A tryptophan in a loop was the most distinctive residue of the site. Along with a phenylalanine, a proline and several methionines, it formed a largely nonpolar patch on the target, a thioredoxin domain-containing protein from leotiomyceta. All structures and outcomes below were predicted rather than measured, and real binding may differ.

Target sequence: MLTAALSVRRPDDFHTYQLLSSSARTPLITLWTTSWCGTCRVVAPLIRSIVESGVGEAEGGVAYCTVEFDAPDVMGGGLGMTYMISSIPTLLSFDNQEAQIQTKVHDAKKLADRAFLEEWIRTEARRHGQRGGGGSGGVFGGLFGGFK

Starting minibinder, 89 residues: NSPRERARIERRIREVRFVLEYLLMAARMFMKPEEGEEEPKEEDLEEVLGMSEDELRKKFSNFRSPEVFEAFMRELEKFKKEYLDLLRQ

Predicted structure:
Amino acid sequence: MLTAALSVRRPDDFHTYQLLSSSARTPLITLWTTSWCGTCRVVAPLIRSIVESGVGEAEGGVAYCTVEFDAPDVMGGGLGMTYMISSIPTLLSFDNQEAQIQTKVHDAKKLADRAFLEEWIRTEARRHGQRGGGGSGGVFGGLFGGFK
Amino acid sequence: NSPRERARIERRIREVRFVLEYLLMAARMFMKPEEGEEEPKEEDLEEVLGMSEDELRKKFSNFRSPEVFEAFMRELEKFKKEYLDLLRQ
């Protein structure tokens, strides 16, 4: 089970976690953060606590990491644009390296709501690597369909 | 230029413009508000396209992180140059 507490500062690390997640057939849930974000100081450990308590394990489990949106290599590598990160914090799931845009969360009330997060995590864990994957790296790969 | 080549160029123009628009939107998340402002002002792409590197560095000098500022300027200048070069074709 991959319950990583690591913070991603480089695109290569992000892609490594994507590969580990897809190989383990366990969705990767990601929280996009900055160093000055007060809300992130509450949300990041809340999600970690929920995952570490075993929520979602009955459904297949999840891997968890944070992404430092304000890291120079994340900015320069175009990771935020690839996944259309437009506010901080944002919670985004990846199943077999594919971003799950339909369940993306950027509403601060939802991100601070433990009951919501537990159900969200169980829902994402049910994906269990069932989809074939194709993703795009870098800044631009075409219209939105090519970003994955 | 053949029709296929023109279509390819026009598609790339739209792609690079989208990148530039994203960069300008994202910059607001990294900048400090000006004195008397609650949020940084969104910058207009057409205005940015007309600025020199020195002017752009002054315009975006209020980033919270020097390292992110330099990364932002590298990407902005790279895609601005590509965009303007494509328009000359």
């Amino acid at each position: 089970m991959l319950t990583a507490a690591l913070s991603v500062r480089r695109p290569d690390d992000f892609h490594t976690y994507q590969l580990l997640s897809s190989s383990a057939r366990t969705p990767l849930i990601t929280l996009w953060t900055t160093s000055w974000c007060g809300t992130c100081r509450v949300v990041a450990p809340l999600i970690r606590s929920i995952v570490e308590s075993g929520v979602g394990e009955a459904e297949g489990g999840v891997a968890y990491c944070t992404v430092e949106f304000d890291a120079p290599d994340v900015m320069g590598g175009g990771l935020g644009m690839t996944y259309m990160i437009s506010s901080i914090p944002t919670l985004l799931s990846f199943d077999n390296q594919e971003a799950q845009i339909q369940t993306k969360v950027h509403d601060a009330k939802k991100l601070a709501d433990r009951a919501f997060l537990e159900e969200w995590i169980r829902t994402e864990a049910r994906r269990h690597g069932q989809r074939g994957g194709g993703g795009s790296g870098g800044v631009f790969g075409g219209l939105f369909g090519g970003f994955k | 230029n053949s029709p296929r080549e023109r279509a390819r160029i026009e598609r790339r123009i739209r792609e690079v413009r989208f990148v530039l628009e994203y960069l300008l939107m994202a910059a607001r998340m990294f900048m400090k508000p000006e004195e008397g402002e609650e949020e940084p002002k969104e910058e207009d792409l057409e205005e940015v396209l007309g600025m020199s590197e020195d002017e752009l560095r002054k315009k975006f000098s209020n980033f919270r992180s020097p390292e992110v500022f330099e990364a932002f300027m590298r990407e902005l200048e790279k895609f601005k140059k590509e965009y303007l070069d494509l328009l000359r074709q």

On the binder's helix 1, Phe18 lay against target Met81, Met84 and Phe140, and Val19 also touched Met81. Binder Tyr22 hydrogen-bonded to the target backbone at Gly80, Met81 and Ile85. Binder Met25 met target Ser86, Met29 covered target Phe69, Ser86 and Ser87, and Phe30 sat among target Trp36, Phe69, Asp70 and Met75. From a binder loop, Arg64 reached that same tryptophan, while helix 4 faced target Asp70, Pro72, Met75 and Gly76. Each design was made from the best one so far, called the parent sequence.

The first design, E15M+F30Y, ranked far better than the start. Binder position 15 had no lasting target contact as either residue. Tyr30 kept the neighbours of Phe30 and added a hydrogen bond to the backbone of target Phe69. Tyrosine supplies a hydroxyl without giving up the aromatic ring, which plausibly helped, although the two edits were not separated. Both were carried forward.

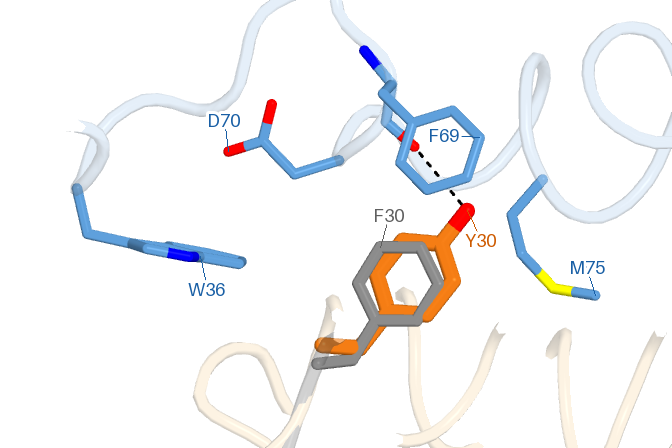
F30Y, with the old side chain in gray, the new one in orange, and target Trp36, Phe69, Asp70 and Met75 in blue. Here and below, any dashes link polar atoms that lie close in one sampled model; the description keeps to bonds found in a majority of the models.

Y30M+A71I scored far below the parent sequence. Binder Met30 still touched target Phe69 and Met75 but lost Trp36, Asp70 and the hydrogen bond. On helix 4, Ile71 rested on target Pro72, which alanine had only grazed. Binder Ala26 gained target Phe69, while Val68 lost target Asp70 and Met75. Removing the ring and hydroxyl may have been costly, but either edit could have contributed.

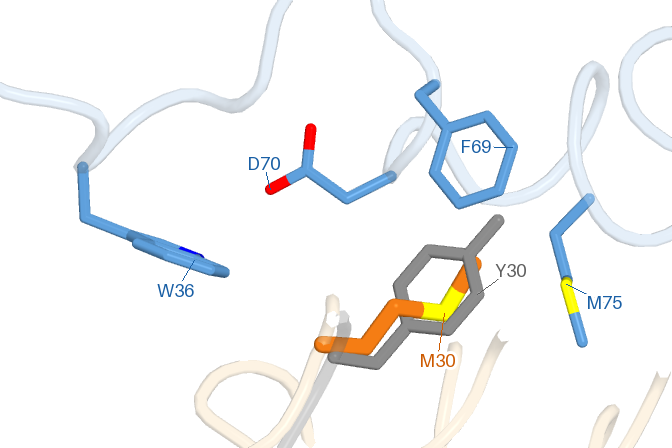
Y30M among target Trp36, Phe69, Asp70 and Met75.

For A71V, the predicted effect was positive. Where binder Ala71 had only brushed target Pro72, Met75 and Gly76, valine settled against Met75. A modestly larger nonpolar group suits a methionine neighbour, and this apparently outweighed binder Val68 losing target Asp70 and Met75. Val71 joined the parent sequence.

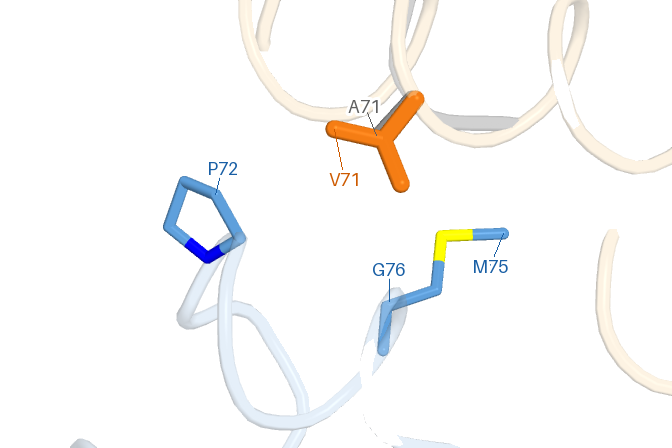
A71V near target Pro72, Met75 and Gly76, with the old binder laid onto the new pose.

F18M+V68S ranked far worse. In the parent sequence, Phe18 had covered target Met81 and Met84, and Val68 had touched target Pro72. The variant could not be placed reliably on the target, so there were no new contacts to interpret and no way to divide the blame.

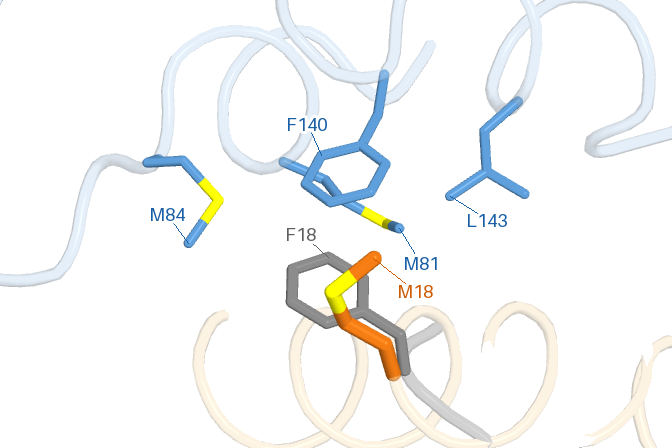
F18M overlaid on the earlier pose, with target Met81, Met84, Phe140 and Leu143.

R64Y was far inferior by the score. Binder Arg64 had lain against target Trp36, and the tyrosine variant had no dependable pose. Both side chains can stack on tryptophan, so the old contact did not explain the drop.

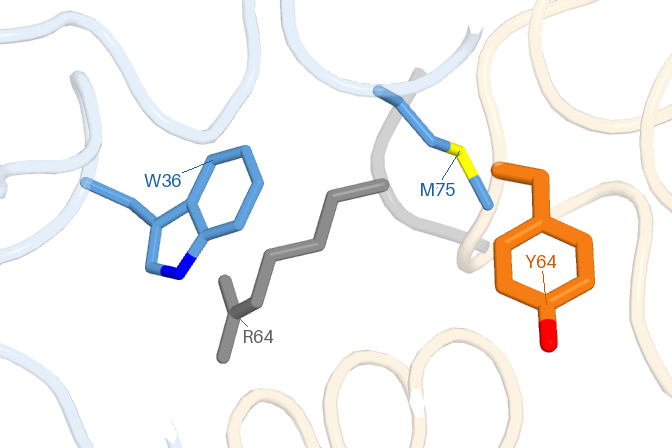
R64Y overlaid on the earlier pose, with target Trp36 and Met75.

R64Y+M73I also scored far below the parent sequence. Binder Met73, on helix 4, had made no stable contact with the target, and isoleucine there did not offset the loop edit beside target Trp36. The binder's placement was again uncertain.

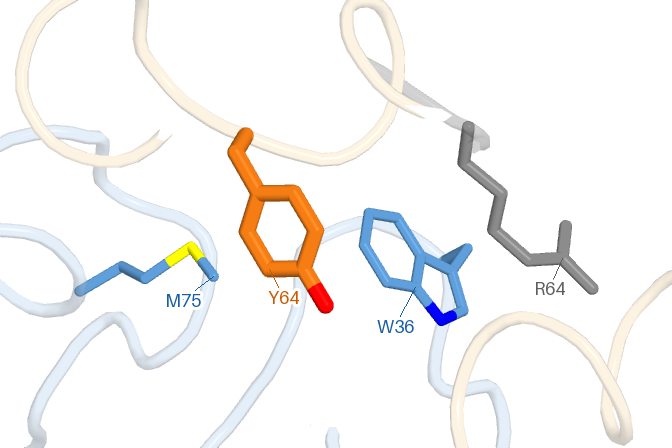
R64Y from R64Y+M73I, overlaid on the earlier pose near target Trp36 and Met75.

With M29I+R64Y, the predicted effect was strongly negative. Binder Met29 had spanned target Phe69, Ser86 and Ser87, but no trustworthy pose showed what isoleucine did there. Since R64Y alone had also fared badly, the design said little about M29I.

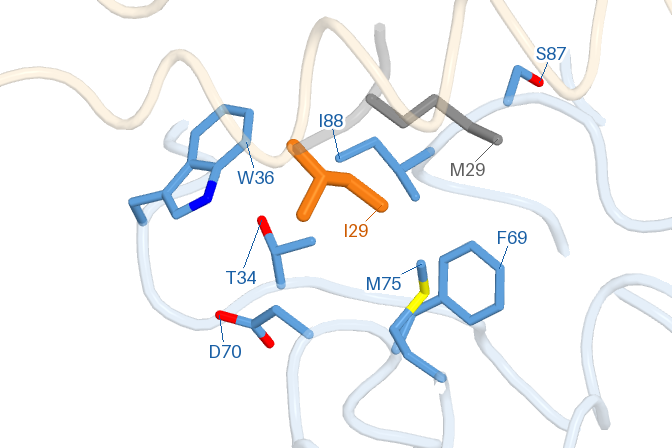
M29I with nearby target residues, including Trp36, Phe69, Ser87 and Ile88.

R64Y+E75L ranked better than the parent sequence. Binder Tyr64 took over the contact with target Trp36. On helix 4, Glu75 had lacked a steady partner in the parent sequence, whereas Leu75 reached the target's Met75. Binder Val68 regained that methionine, and the backbone of binder Met29 formed a hydrogen bond to target Trp36. Only E75L distinguished this design from R64Y alone, suggesting that replacing a charge with a nonpolar group anchored helix 4 well enough to accommodate the tyrosine. Whether Tyr64 itself helped was unknown, because E75L was not tried alone. Both edits were kept.

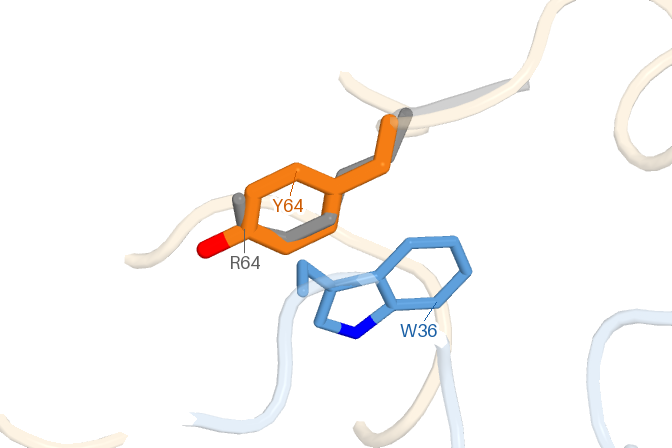
R64Y beside target Trp36.

F18M+M29I scored about level with the new parent sequence and was not adopted. Binder position 18 exchanged target Met81 and Met84 for Phe140. Ile29 retained target Phe69, Ser86 and the backbone hydrogen bond to Trp36, while trading Ser87 for Ile88. Both replacements were nonpolar and seemed to find comparable packing.

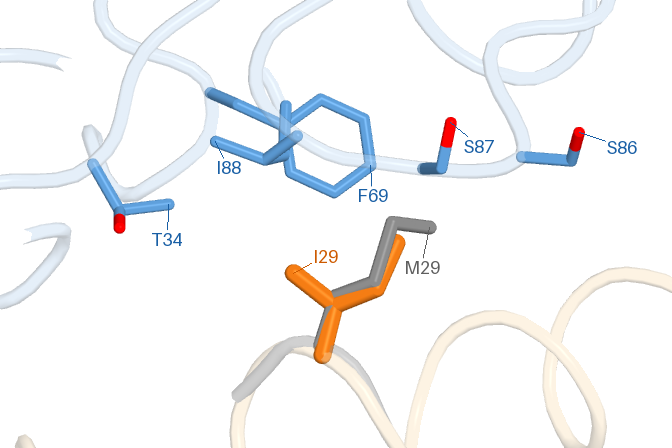
M29I near target Phe69, Ser86, Ser87 and Ile88, with the old binder laid onto the new pose.

F18M+A26M was far inferior by the score. Binder Met18 lost the phenylalanine's contacts with target Met81 and Met84 and found no lasting substitute. On helix 1, Met26 reached target Phe69 and Met75, where alanine had made no steady contact. Because F18M had just been tolerated, suspicion fell on the added bulk at position 26.

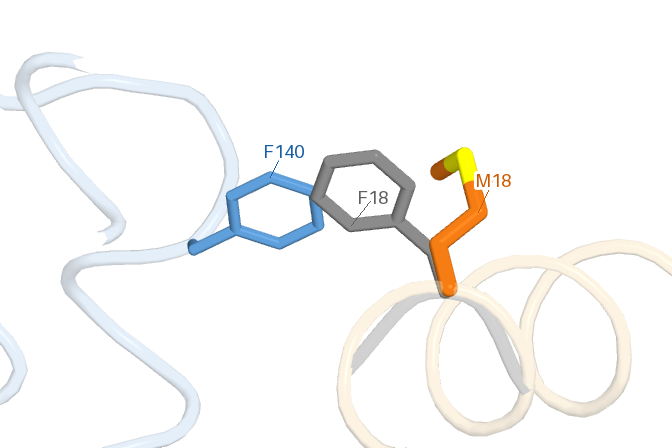
F18M and target Phe140, with the old binder laid onto the new pose.

M29I alone left the ranking essentially unchanged, and the parent sequence kept Met29. Isoleucine again swapped target Ser87 for Ile88 while holding Phe69 and Ser86. The hydrogen bond to target Trp36 survived, consistent with its coming from the binder's backbone. By comparison, F18M had been roughly neutral alongside this edit.

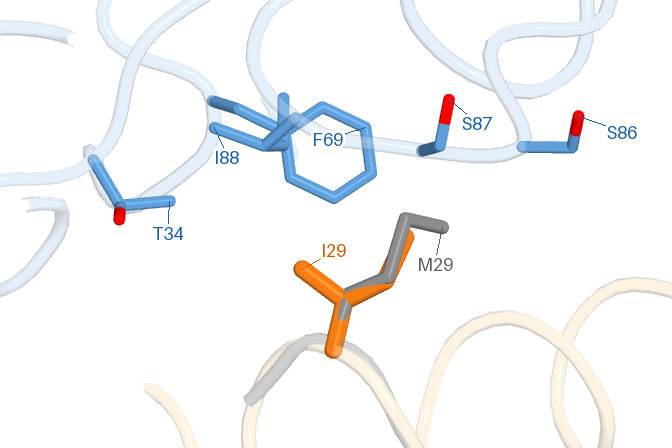
M29I alone near target Phe69, Ser86, Ser87 and Ile88, with the old binder superimposed on the new pose.

For Y22S+Y64K, the predicted effect was strongly negative. The binder took a different pose, in which Ser22 touched target Met84 and the tyrosine's hydrogen bonds to Gly80, Met81 and Ile85 were gone. Binder Lys64 did not hold target Trp36. Serine has a hydroxyl but probably lacked the reach to replace Tyr22, though the loop edit could also have caused the drop.

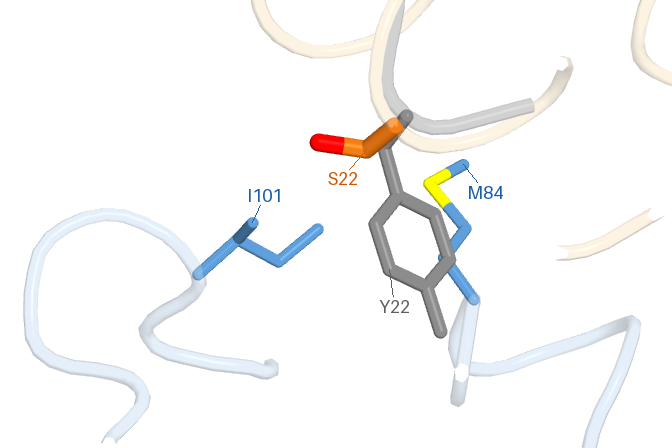
Y22S near target Met84 and Ile101, with the old binder laid onto the new pose.

E38D ranked far worse. Glu38 lay in a binder loop with no persistent target contact, and aspartate merely shortened the side chain while keeping its charge. The model nevertheless found no reliable pose, a result the contacts did not explain.

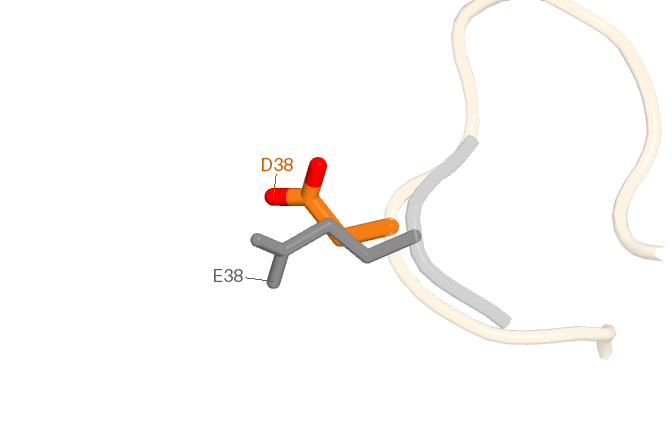
E38D overlaid on the earlier pose, with no target residue close enough to draw.

A26M alone scored far below the parent sequence. Binder Met26 again gained target Phe69 and Met75, and this time no other edit could account for the loss. Binder Tyr30 already touched both residues, so the long side chain may have crowded an occupied part of the interface. Gaining contacts did not necessarily improve a design.

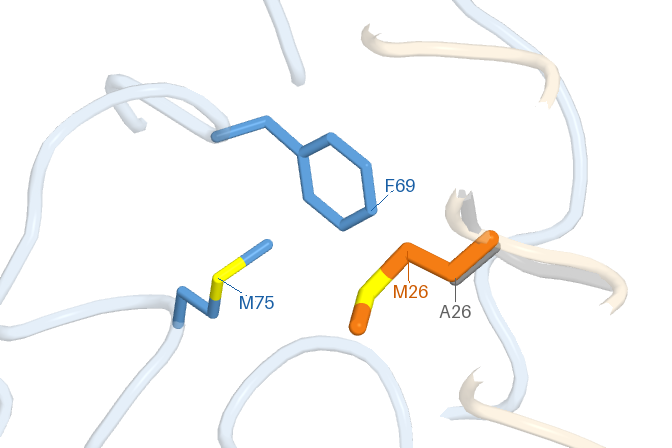
A26M beside target Phe69 and Met75.

Y64W was far inferior by the score. Binder Tyr64 had rested on target Trp36, but with tryptophan in its place the binder could not be positioned with confidence. The larger double ring may have been hard to accommodate, though without a reliable pose this remained a guess.

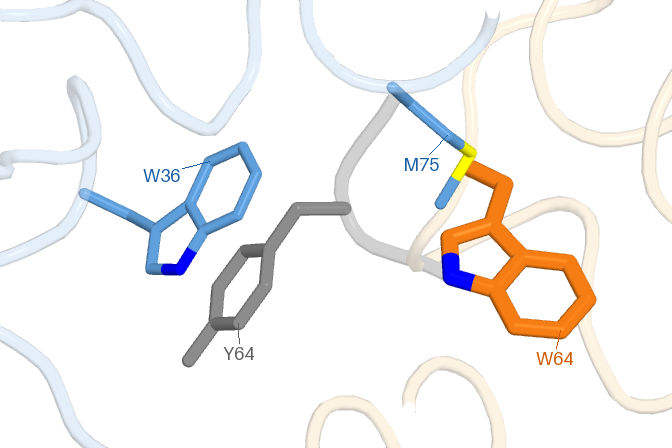
Y64W overlaid on the earlier pose, with target Trp36 and Met75.

Y30L+V68S ranked about the same, leaving the parent sequence in place. Binder Leu30 kept target Phe69, Asp70 and Met75 but lost Trp36 and the hydrogen bond to Phe69. Ser68 left target Pro72, stayed on Met75 and hydrogen-bonded to the backbone of Asp70. Elsewhere, binder Met29 lost its bond to target Trp36, and binder Phe72 lost target Met75. The new serine bond may have compensated by gripping the same target loop. Tyrosine at position 30 was therefore dispensable in this combination.

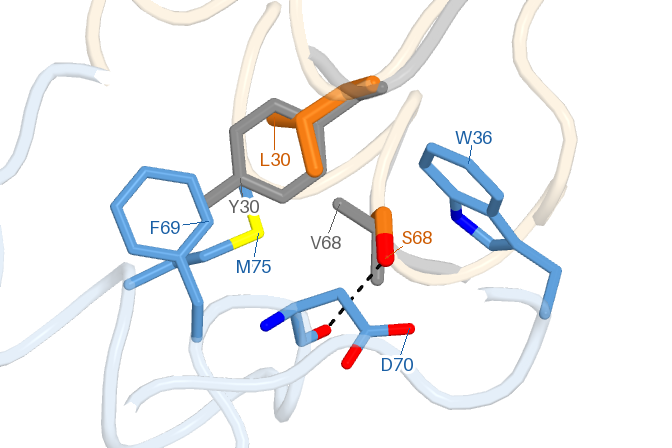
Y30L+V68S among target Trp36, Phe69, Asp70 and Met75, with the old binder laid onto the new pose.

The predicted effect of A26M+M29I was strongly negative. Binder Met26 touched target Phe69, while Ile29 lay against target Phe69 and Ile88 but lacked the earlier contacts with Ser86 and Ser87 and the hydrogen bond to Trp36. Binder Val68 also lost target Met75. As M29I alone had been neutral, bulk at position 26 was again the likely cause.

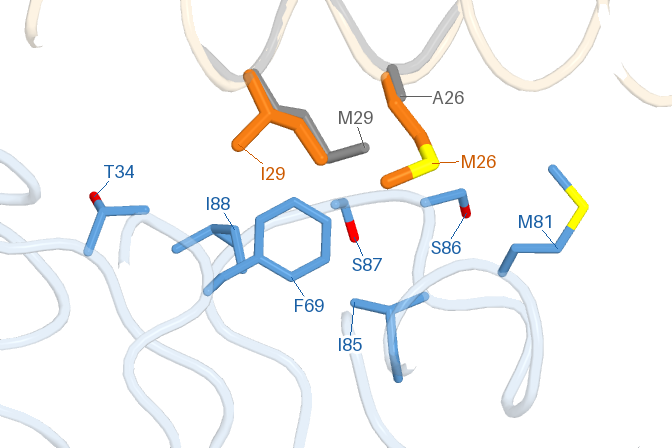
A26M+M29I near target Phe69, Ser86, Ser87 and Ile88, with the old binder laid onto the new pose.

Y22S+V68R scored far below the parent sequence and gave no dependable pose. It removed the binder tyrosine that had bonded to the target backbone at Gly80, Met81 and Ile85, and put a long, charged side chain where valine had met target Pro72 and Met75. Either edit could have unsettled the interface.

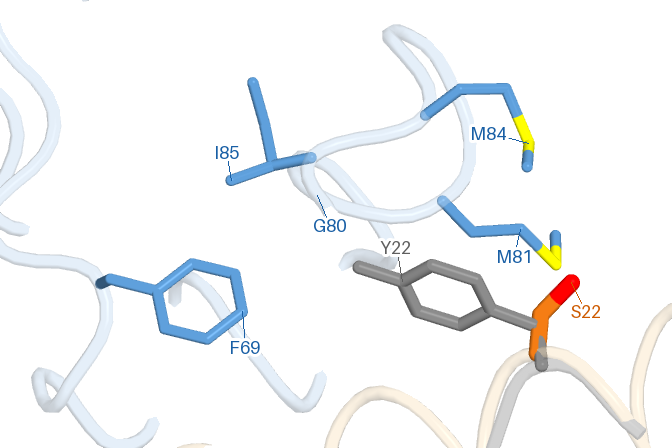
Y22S overlaid on the earlier pose, with target Phe69, Gly80, Met81, Met84 and Ile85.

F18Y+E67Q ranked far worse, and the pose shifted. Binder Tyr18 left target Met81 and Met84 and only grazed Phe140. Binder Gln67 brushed target Gly76, where glutamate had rested on Pro72, and binder Val68 lost target Met75. A hydroxyl may have been unwelcome beside the two methionines, but neither edit was tested alone.

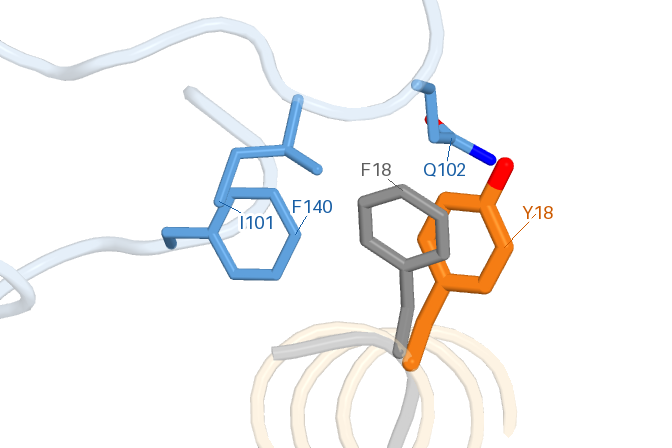
F18Y near target Ile101, Gln102 and Phe140, with the old binder laid onto the new pose.

The best design overall was the one produced by R64Y+E75L. It carried E15M+F30Y+R64Y+A71V+E75L relative to the start, ranked far better than that start, and had a confidently predicted interface.

Final sequence: NSPRERARIERRIRMVRFVLEYLLMAARMYMKPEEGEEEPKEEDLEEVLGMSEDELRKKFSNFYSPEVFEVFMRLLEKFKKEYLDLLRQ

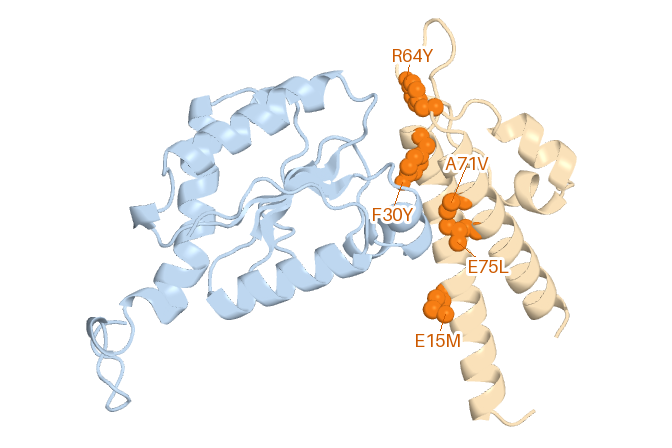
The whole final complex, with the target in pale blue, the binder in pale orange, and side chains that differ from the start as orange spheres.

Against this target, the predictions favored nonpolar packing supported by hydrogen bonds to the target's backbone. On binder helix 1, Phe18 and Val19 covered target Met81, and Tyr22 bonded to target Gly80, Met81 and Ile85. Binder position 29 accepted methionine or isoleucine against target Phe69. Binder Tyr30 combined packing among target Trp36, Phe69, Asp70 and Met75 with another backbone bond, although leucine served about as well when paired with Ser68. On helix 4, the favored arrangement was a nonpolar cluster of Val68, Val71, Phe72 and Leu75 around target Met75. Binder Tyr64 covered target Trp36, but fared well only in designs that also had Leu75.

The predictions also favored keeping binder position 26 small, since methionine there ranked far worse every time, and avoiding tryptophan at position 64 and, for unexplained reasons, aspartate at position 38. Serine at position 22, tyrosine at 18, lysine at 64 and arginine at 68 looked unfavorable too, though each was seen only alongside another edit.